Nanobody variants against the Salibacter sugar 3,4-ketoisomerase QdtA cupin domain-containing protein

Target sequence: MNGIVVKKLSEIGQNENGSTFGLATRPAEGFIVAQRKKGSKSGGHYHKGNSATKNPEILILTSGSAKVYGSDRKTGETFHHEVEAPVELNIYPNVIHTVEALTDISFIEFNSLDEHKADTFYDD

Starting nanobody, numbered sequentially along the chain: QVQLVESGGGLVQAGGSLRLSCAASGRTSSIGGMGWFRQAPGKERESVAAIDDSGSFTHYADSVKGRFTISRDNSKNTVYLQMNSLKPEDTAVYYCAATRSYDFYYEEDYQYWGQGTQVTVSS

Predicted complex (target, then binder):
């Protein structure tokens, strides 16, 4: 299972005030909360999976809509998704990926900053 | 390959202004962001300002907000740092940097670096 995989988060409750969603996943030392303005791009890089938190990278879009796209560096296979929060993205090693904000967005990256810095690479 | 050449550094009295320029050449179409870093003697190199390829998204270190302005002229592949109200604490070697990605927050995000230009602010 390679590339960029879009997963629906489990809804665990709903009432007149809103909805609650959950994620049961691996432990992490920390996570990064990011906010991005409409029209901005993030990423344009890949991970080798040297850190467990990048095999795969887990990104949770918590608000807004985004275009998520990229390509597998080894096979040339391309990926393109338009997604709306709330949603989980799994980004596998050796996939160059970009998140383009279609609205103002916020997301959580399930890794510490140190883990991110240690396993982030760029073509060519 | 991308080459970056800084210019505009020099000696200025506190309260003065300088404008740094960074000309990019080579495969400039692959640049997702550019920025300025500085390193004062005995200190770690730190981010000063950054700008994305469109020029619409900028970032500034808190210590320079309101005094420094980053801008770009895509027709010349050049990024500028306008530095106003300079303080002795701004004395440093200023480096231009570029990244192929859209991440331009940390030193590690940048793959191409200029040689640096000295800015000295005397009291």

All structures and changes in binding described here were computed, not measured.

With S101D/Y105Q, predicted association with the target deteriorated. In the starting binder, CDR3 residue Ser101 lay against target Gly44 and Tyr122, and binder Tyr105 hydrogen-bonded to target Arg36. The variant could not be placed reliably, so neither swap could be singled out. The starting design remained the incumbent.

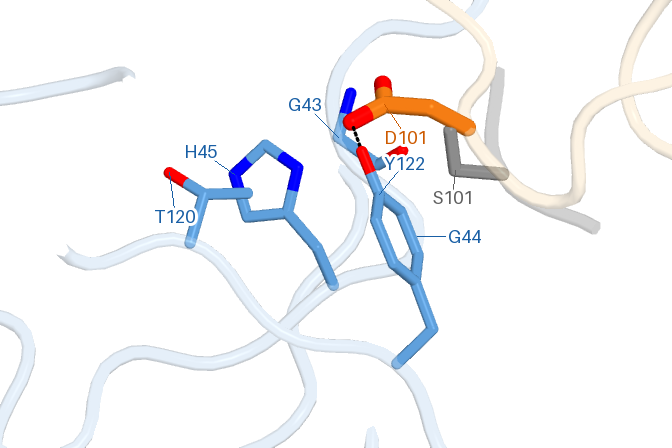
S101D with target Gly43, Gly44, His45, Thr120 and Tyr122, showing the old side chain in gray, the new one in orange and the target's residues in blue. Only one of the repeated predictions is pictured each time, with dashes for its possible hydrogen bonds; only those that persist from model to model count as bonds in the text.

R100K left predicted affinity about where it was and was not kept. Binder Arg100 had touched target Asp123 and Asp124, forming a salt bridge with the latter. Lysine retained only the hydrogen bond to the Asp123 backbone, which suggested that the salt bridge added little.

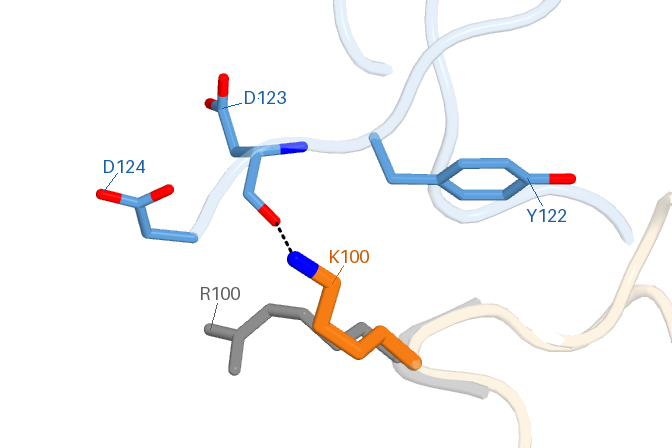
R100K with target Tyr122, Asp123 and Asp124.

Carrying Y105Q, the nanobody was predicted to bind like the incumbent, which stayed. Glutamine lost the tyrosine's hydrogen bond to target Arg36 and found no lasting contact. That bond therefore looked dispensable, and the first variant's loss probably came from S101D or from the pairing.

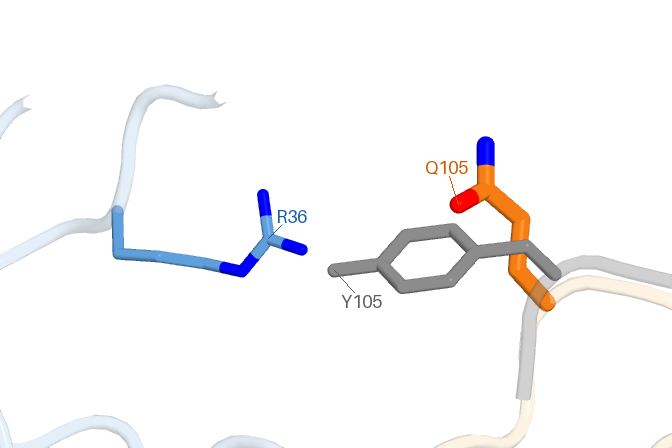
Y105Q with target Arg36.

Y105L/Q111K impaired modelled binding and was dropped. Leucine could not hydrogen-bond to target Arg36 as tyrosine had, and lysine put a positive charge where binder Gln111 had rested against target Tyr122. With no dependable model of the complex, the cause stayed open.

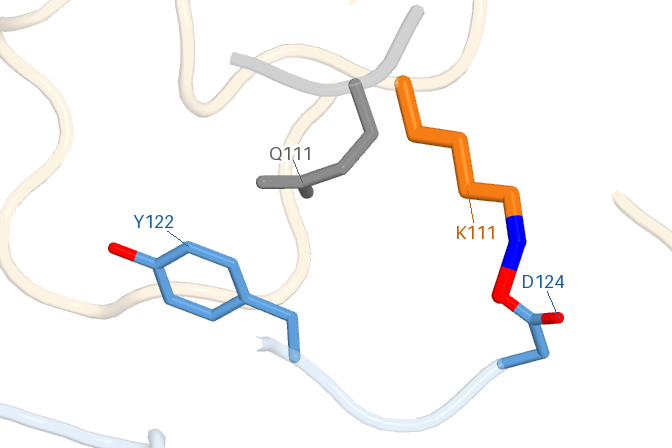
Q111K with target Tyr122 and Asp124.

Taken as a set, S101D/E108S/Q111G appeared to favor binding in the prediction and became the incumbent. Binder Asp101 kept serine's contacts, added target Gly43 and took over the hydrogen bond to target His45 from binder Asp103. Binder Ser108 settled against target Lys117, which glutamate had only grazed. Binder Gly111 gave up the contact with target Tyr122, and binder Arg100 lost its hydrogen bond and salt bridge. A carboxylate is a good partner for histidine, but S101D had also been part of a losing variant, so any benefit seemed to depend on the accompanying swaps.

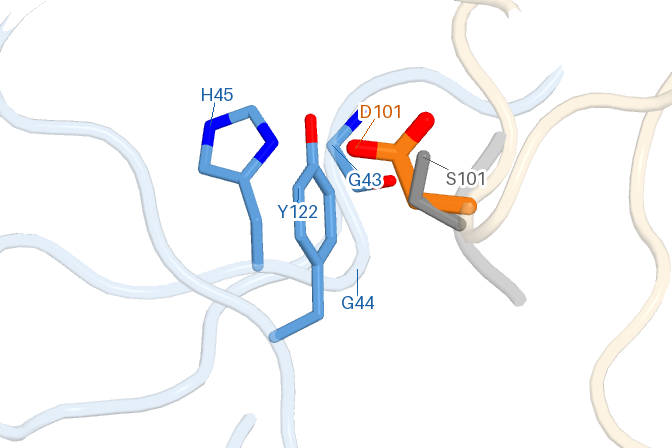
S101D with target Gly43, Gly44, His45 and Tyr122.

The R100V/Y102L/Y106F variant was predicted to bind far worse than the new incumbent. Binder Tyr102 had lain along target Lys41 to Gly44 and against Thr98, sharing a backbone hydrogen bond with Gly43. Binder Arg100 and Tyr106 had touched target Tyr122 and Leu113, respectively. No reliable placement emerged. A flat ring suits the exposed backbone of a glycine-rich stretch, making the loss of Tyr102 a plausible but unproven cause.

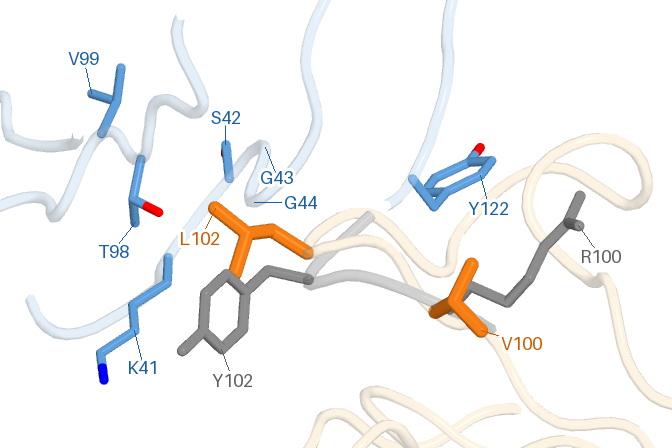
Y102L and R100V laid onto the earlier design's pose, with target Lys41 to Gly44, Thr98, Val99 and Tyr122.

With R100L, predicted association seemed to hold, and the incumbent was retained. Leucine lost arginine's contact with target Tyr122 and gained no stable replacement. The binder also sat differently, so the tie did not show that leucine suited the earlier arrangement.

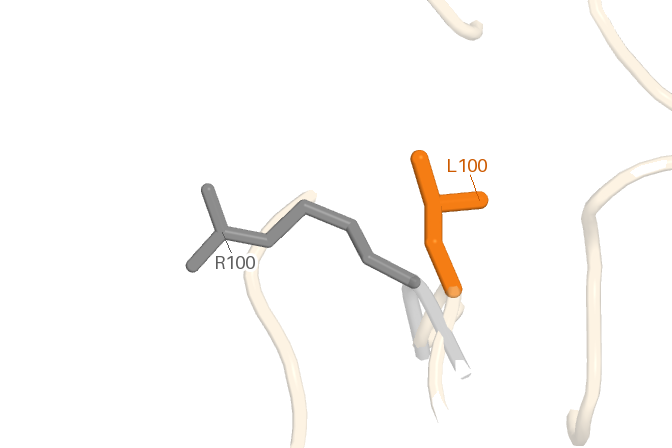
R100L with the old binder laid onto the new pose and no target residue near enough to draw.

F57Y/Y102R weakened predicted affinity. Binder Phe57, in CDR2, had covered target Lys37, Gly39 and Ser40, but the nanobody shifted and its Tyr57 met target Phe121 and Tyr122. Binder Arg102 left the glycine-rich stretch for target Leu113 and His116, forming a salt bridge with target Glu109 while approaching the like charge of target Arg36. The new contacts apparently did not make up for the old ones.

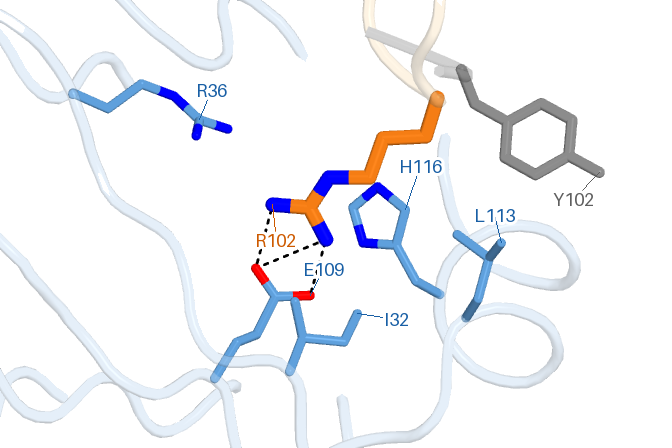
Y102R with target Ile32, Arg36, Glu109, Leu113 and His116, the old binder laid onto the new pose.

Carrying Y105I/Y106W, the nanobody was predicted to bind far worse than the incumbent. Binder Tyr105 had leaned on and hydrogen-bonded to target Arg36, while binder Tyr106 met target Leu113. Branched isoleucine may have distorted the loop, or tryptophan may have been too bulky, but there was no trustworthy complex in which to check.

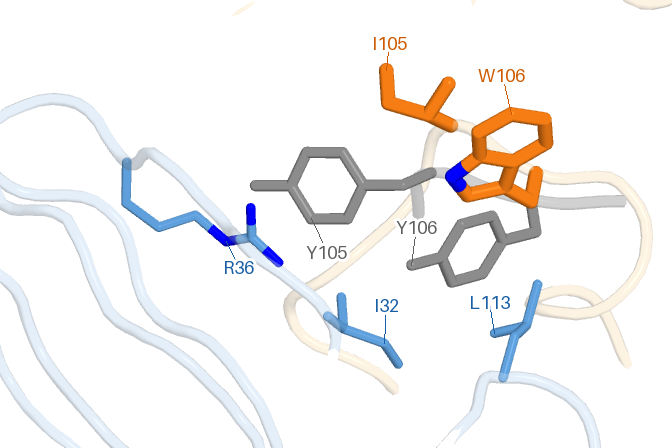
Y106W and Y105I laid onto the earlier design's pose, with target Ile32, Arg36 and Leu113.

R100V/D101L did not appreciably move computed binding and was not adopted. Binder Val100 made no lasting contact, and binder Leu101 lay against target Arg36 in a different pose. That rearrangement may have offset the loss of the aspartate's hydrogen bond to target His45.

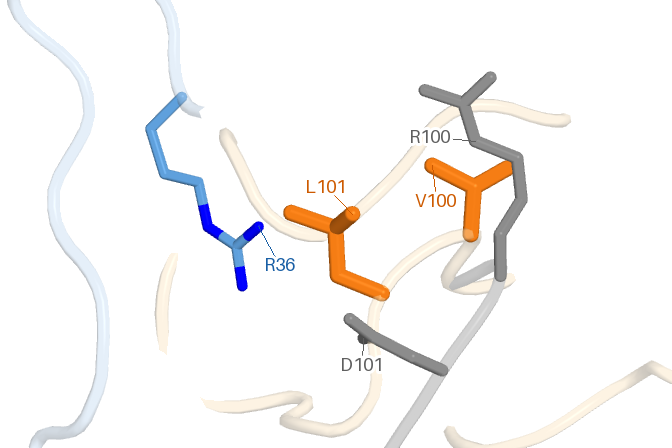
D101L and R100V with target Arg36, the old binder laid onto the new pose.

Taken together, R27L/Y102G/Y105F appeared to disfavor binding strongly in the prediction. The swaps removed the hydrogen-bonding groups that joined binder Arg27, in CDR1, to the backbone of target Asp124 and binder Tyr105 to target Arg36. They also deleted the whole side chain of binder Tyr102. That was probably the largest loss of packing, though the variant could not be placed with confidence.

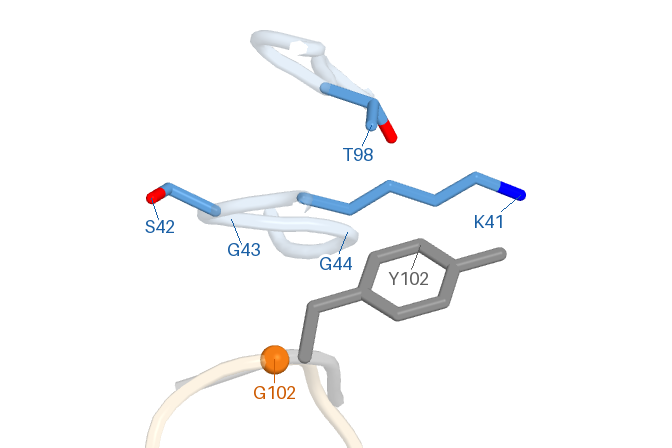
Y102G laid onto the earlier design's pose, with target Lys41 to Gly44 and Thr98.

The D101W/D103G variant was expected to bind worse. Binder Asp101 and Asp103 had hydrogen-bonded to target His45 and the Gly43 backbone, respectively. In the altered pose, tryptophan only brushed target Leu113 and Lys117, and glycine hardly reached target Tyr122. The two short polar side chains had probably helped to position CDR3.

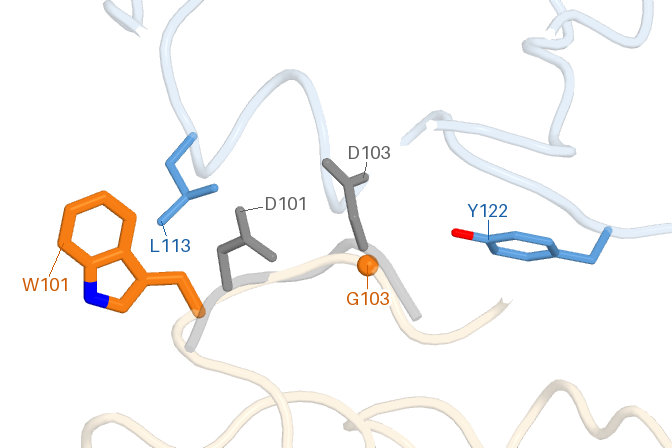
D101W and D103G with target Leu113 and Tyr122, the old binder laid onto the new pose.

With Y102L/D103N, predicted association deteriorated sharply. Both original binder residues had hydrogen-bonded to the backbone of target Gly43, and no credible complex formed after the swaps. Every variant that replaced binder Tyr102 had lost ground, although none changed it alone.

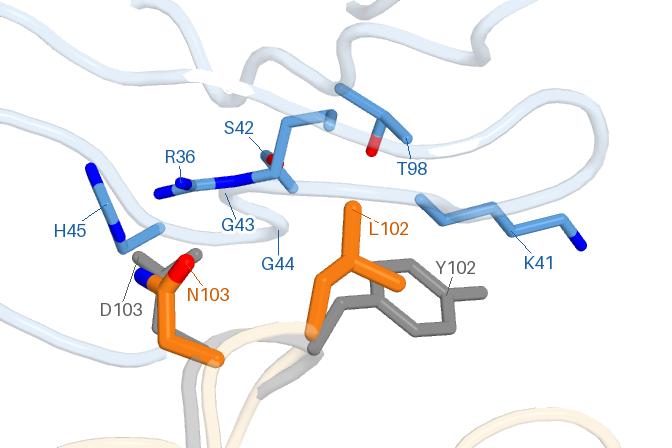
Y102L and D103N laid onto the earlier design's pose, with target Arg36, Lys41 to His45 and Thr98.

F57W/R100V lowered predicted affinity. The binder moved, its Trp57 meeting target Tyr122 instead of the patch around Gly39, and its Val100 held no stable contact. R100V had been tolerated alongside D101L, so suspicion fell on the larger ring, without proof.

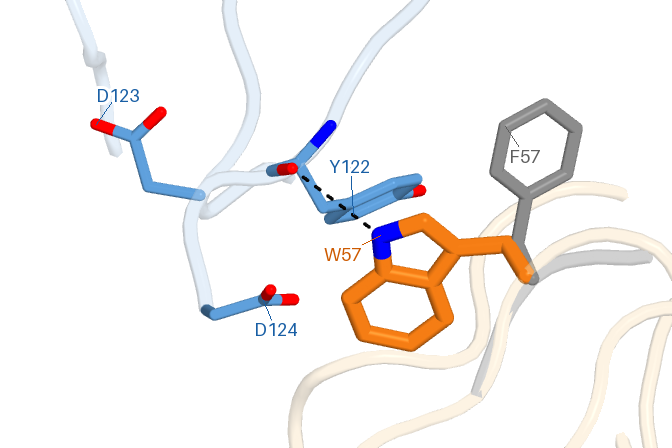
F57W with target Tyr122, Asp123 and Asp124, the old binder laid onto the new pose.

Carrying Y106L, the nanobody was predicted to bind better than the incumbent and replaced it. Leucine rested on target Leu113 just as tyrosine had, so the contacts alone did not explain the gain. A smaller, fully nonpolar side chain may have fitted that hydrophobic spot more comfortably.

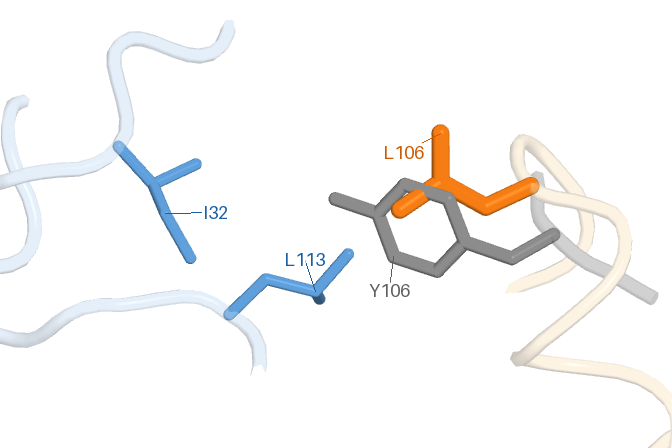
Y106L with target Ile32 and Leu113.

D53A/Y105Q improved modelled binding and was carried forward. Binder position 53, in CDR2, had no persistent target contact as either aspartate or alanine, and binder Gln105 only skimmed target Arg36, where tyrosine had lain against it. These contacts did not account for the improvement. Y105Q alone had been neutral in the starting design, hinting at an indirect effect of D53A or a dependence on the intervening swaps.

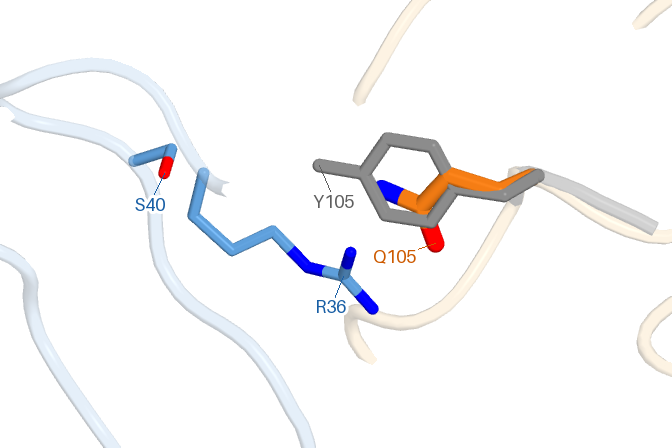
Y105Q with target Arg36 and Ser40.

The best design overall carried D53A/S101D/Y105Q/Y106L/E108S/Q111G. It was predicted to bind far better than the start, with moderate confidence in its modelled interface.

Final sequence: QVQLVESGGGLVQAGGSLRLSCAASGRTSSIGGMGWFRQAPGKERESVAAIDASGSFTHYADSVKGRFTISRDNSKNTVYLQMNSLKPEDTAVYYCAATRDYDFQLESDYGYWGQGTQVTVSS

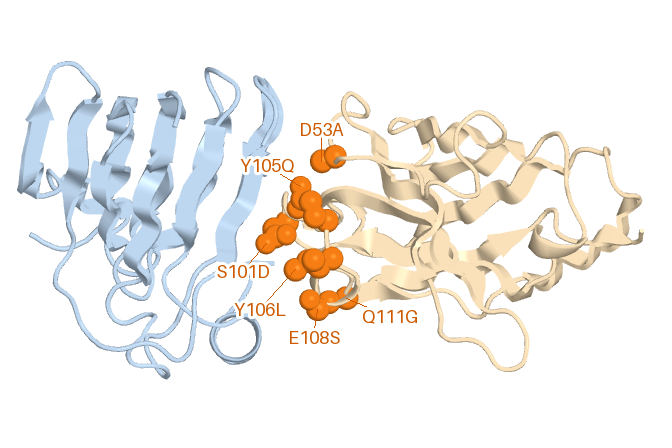
The whole final complex, with the target in pale blue, the binder in pale orange and side chains that differ from the start as orange spheres.

Overall, the predictions favored a CDR3 seated along target Lys41 to His45. Its core was a flat aromatic ring at binder Tyr102, flanked by Asp101 and Asp103 as short hydrogen-bonding partners for target His45 and the Gly43 backbone. Around that core they favored binder Phe57 on target Lys37, Gly39 and Ser40, and a compact hydrophobic Leu106 on target Leu113, the only gain traced to a single swap. Binder Ser108 against target Lys117, along with binder Ala53, Gln105 and Gly111, was favored only in combination. The salt bridge from binder position 100 and the hydrogen bond from position 105 looked optional. The changes to avoid, all inferred from combined swaps, were replacing binder Tyr102, removing both flanking aspartates, and enlarging the rings at binder positions 57 or 106.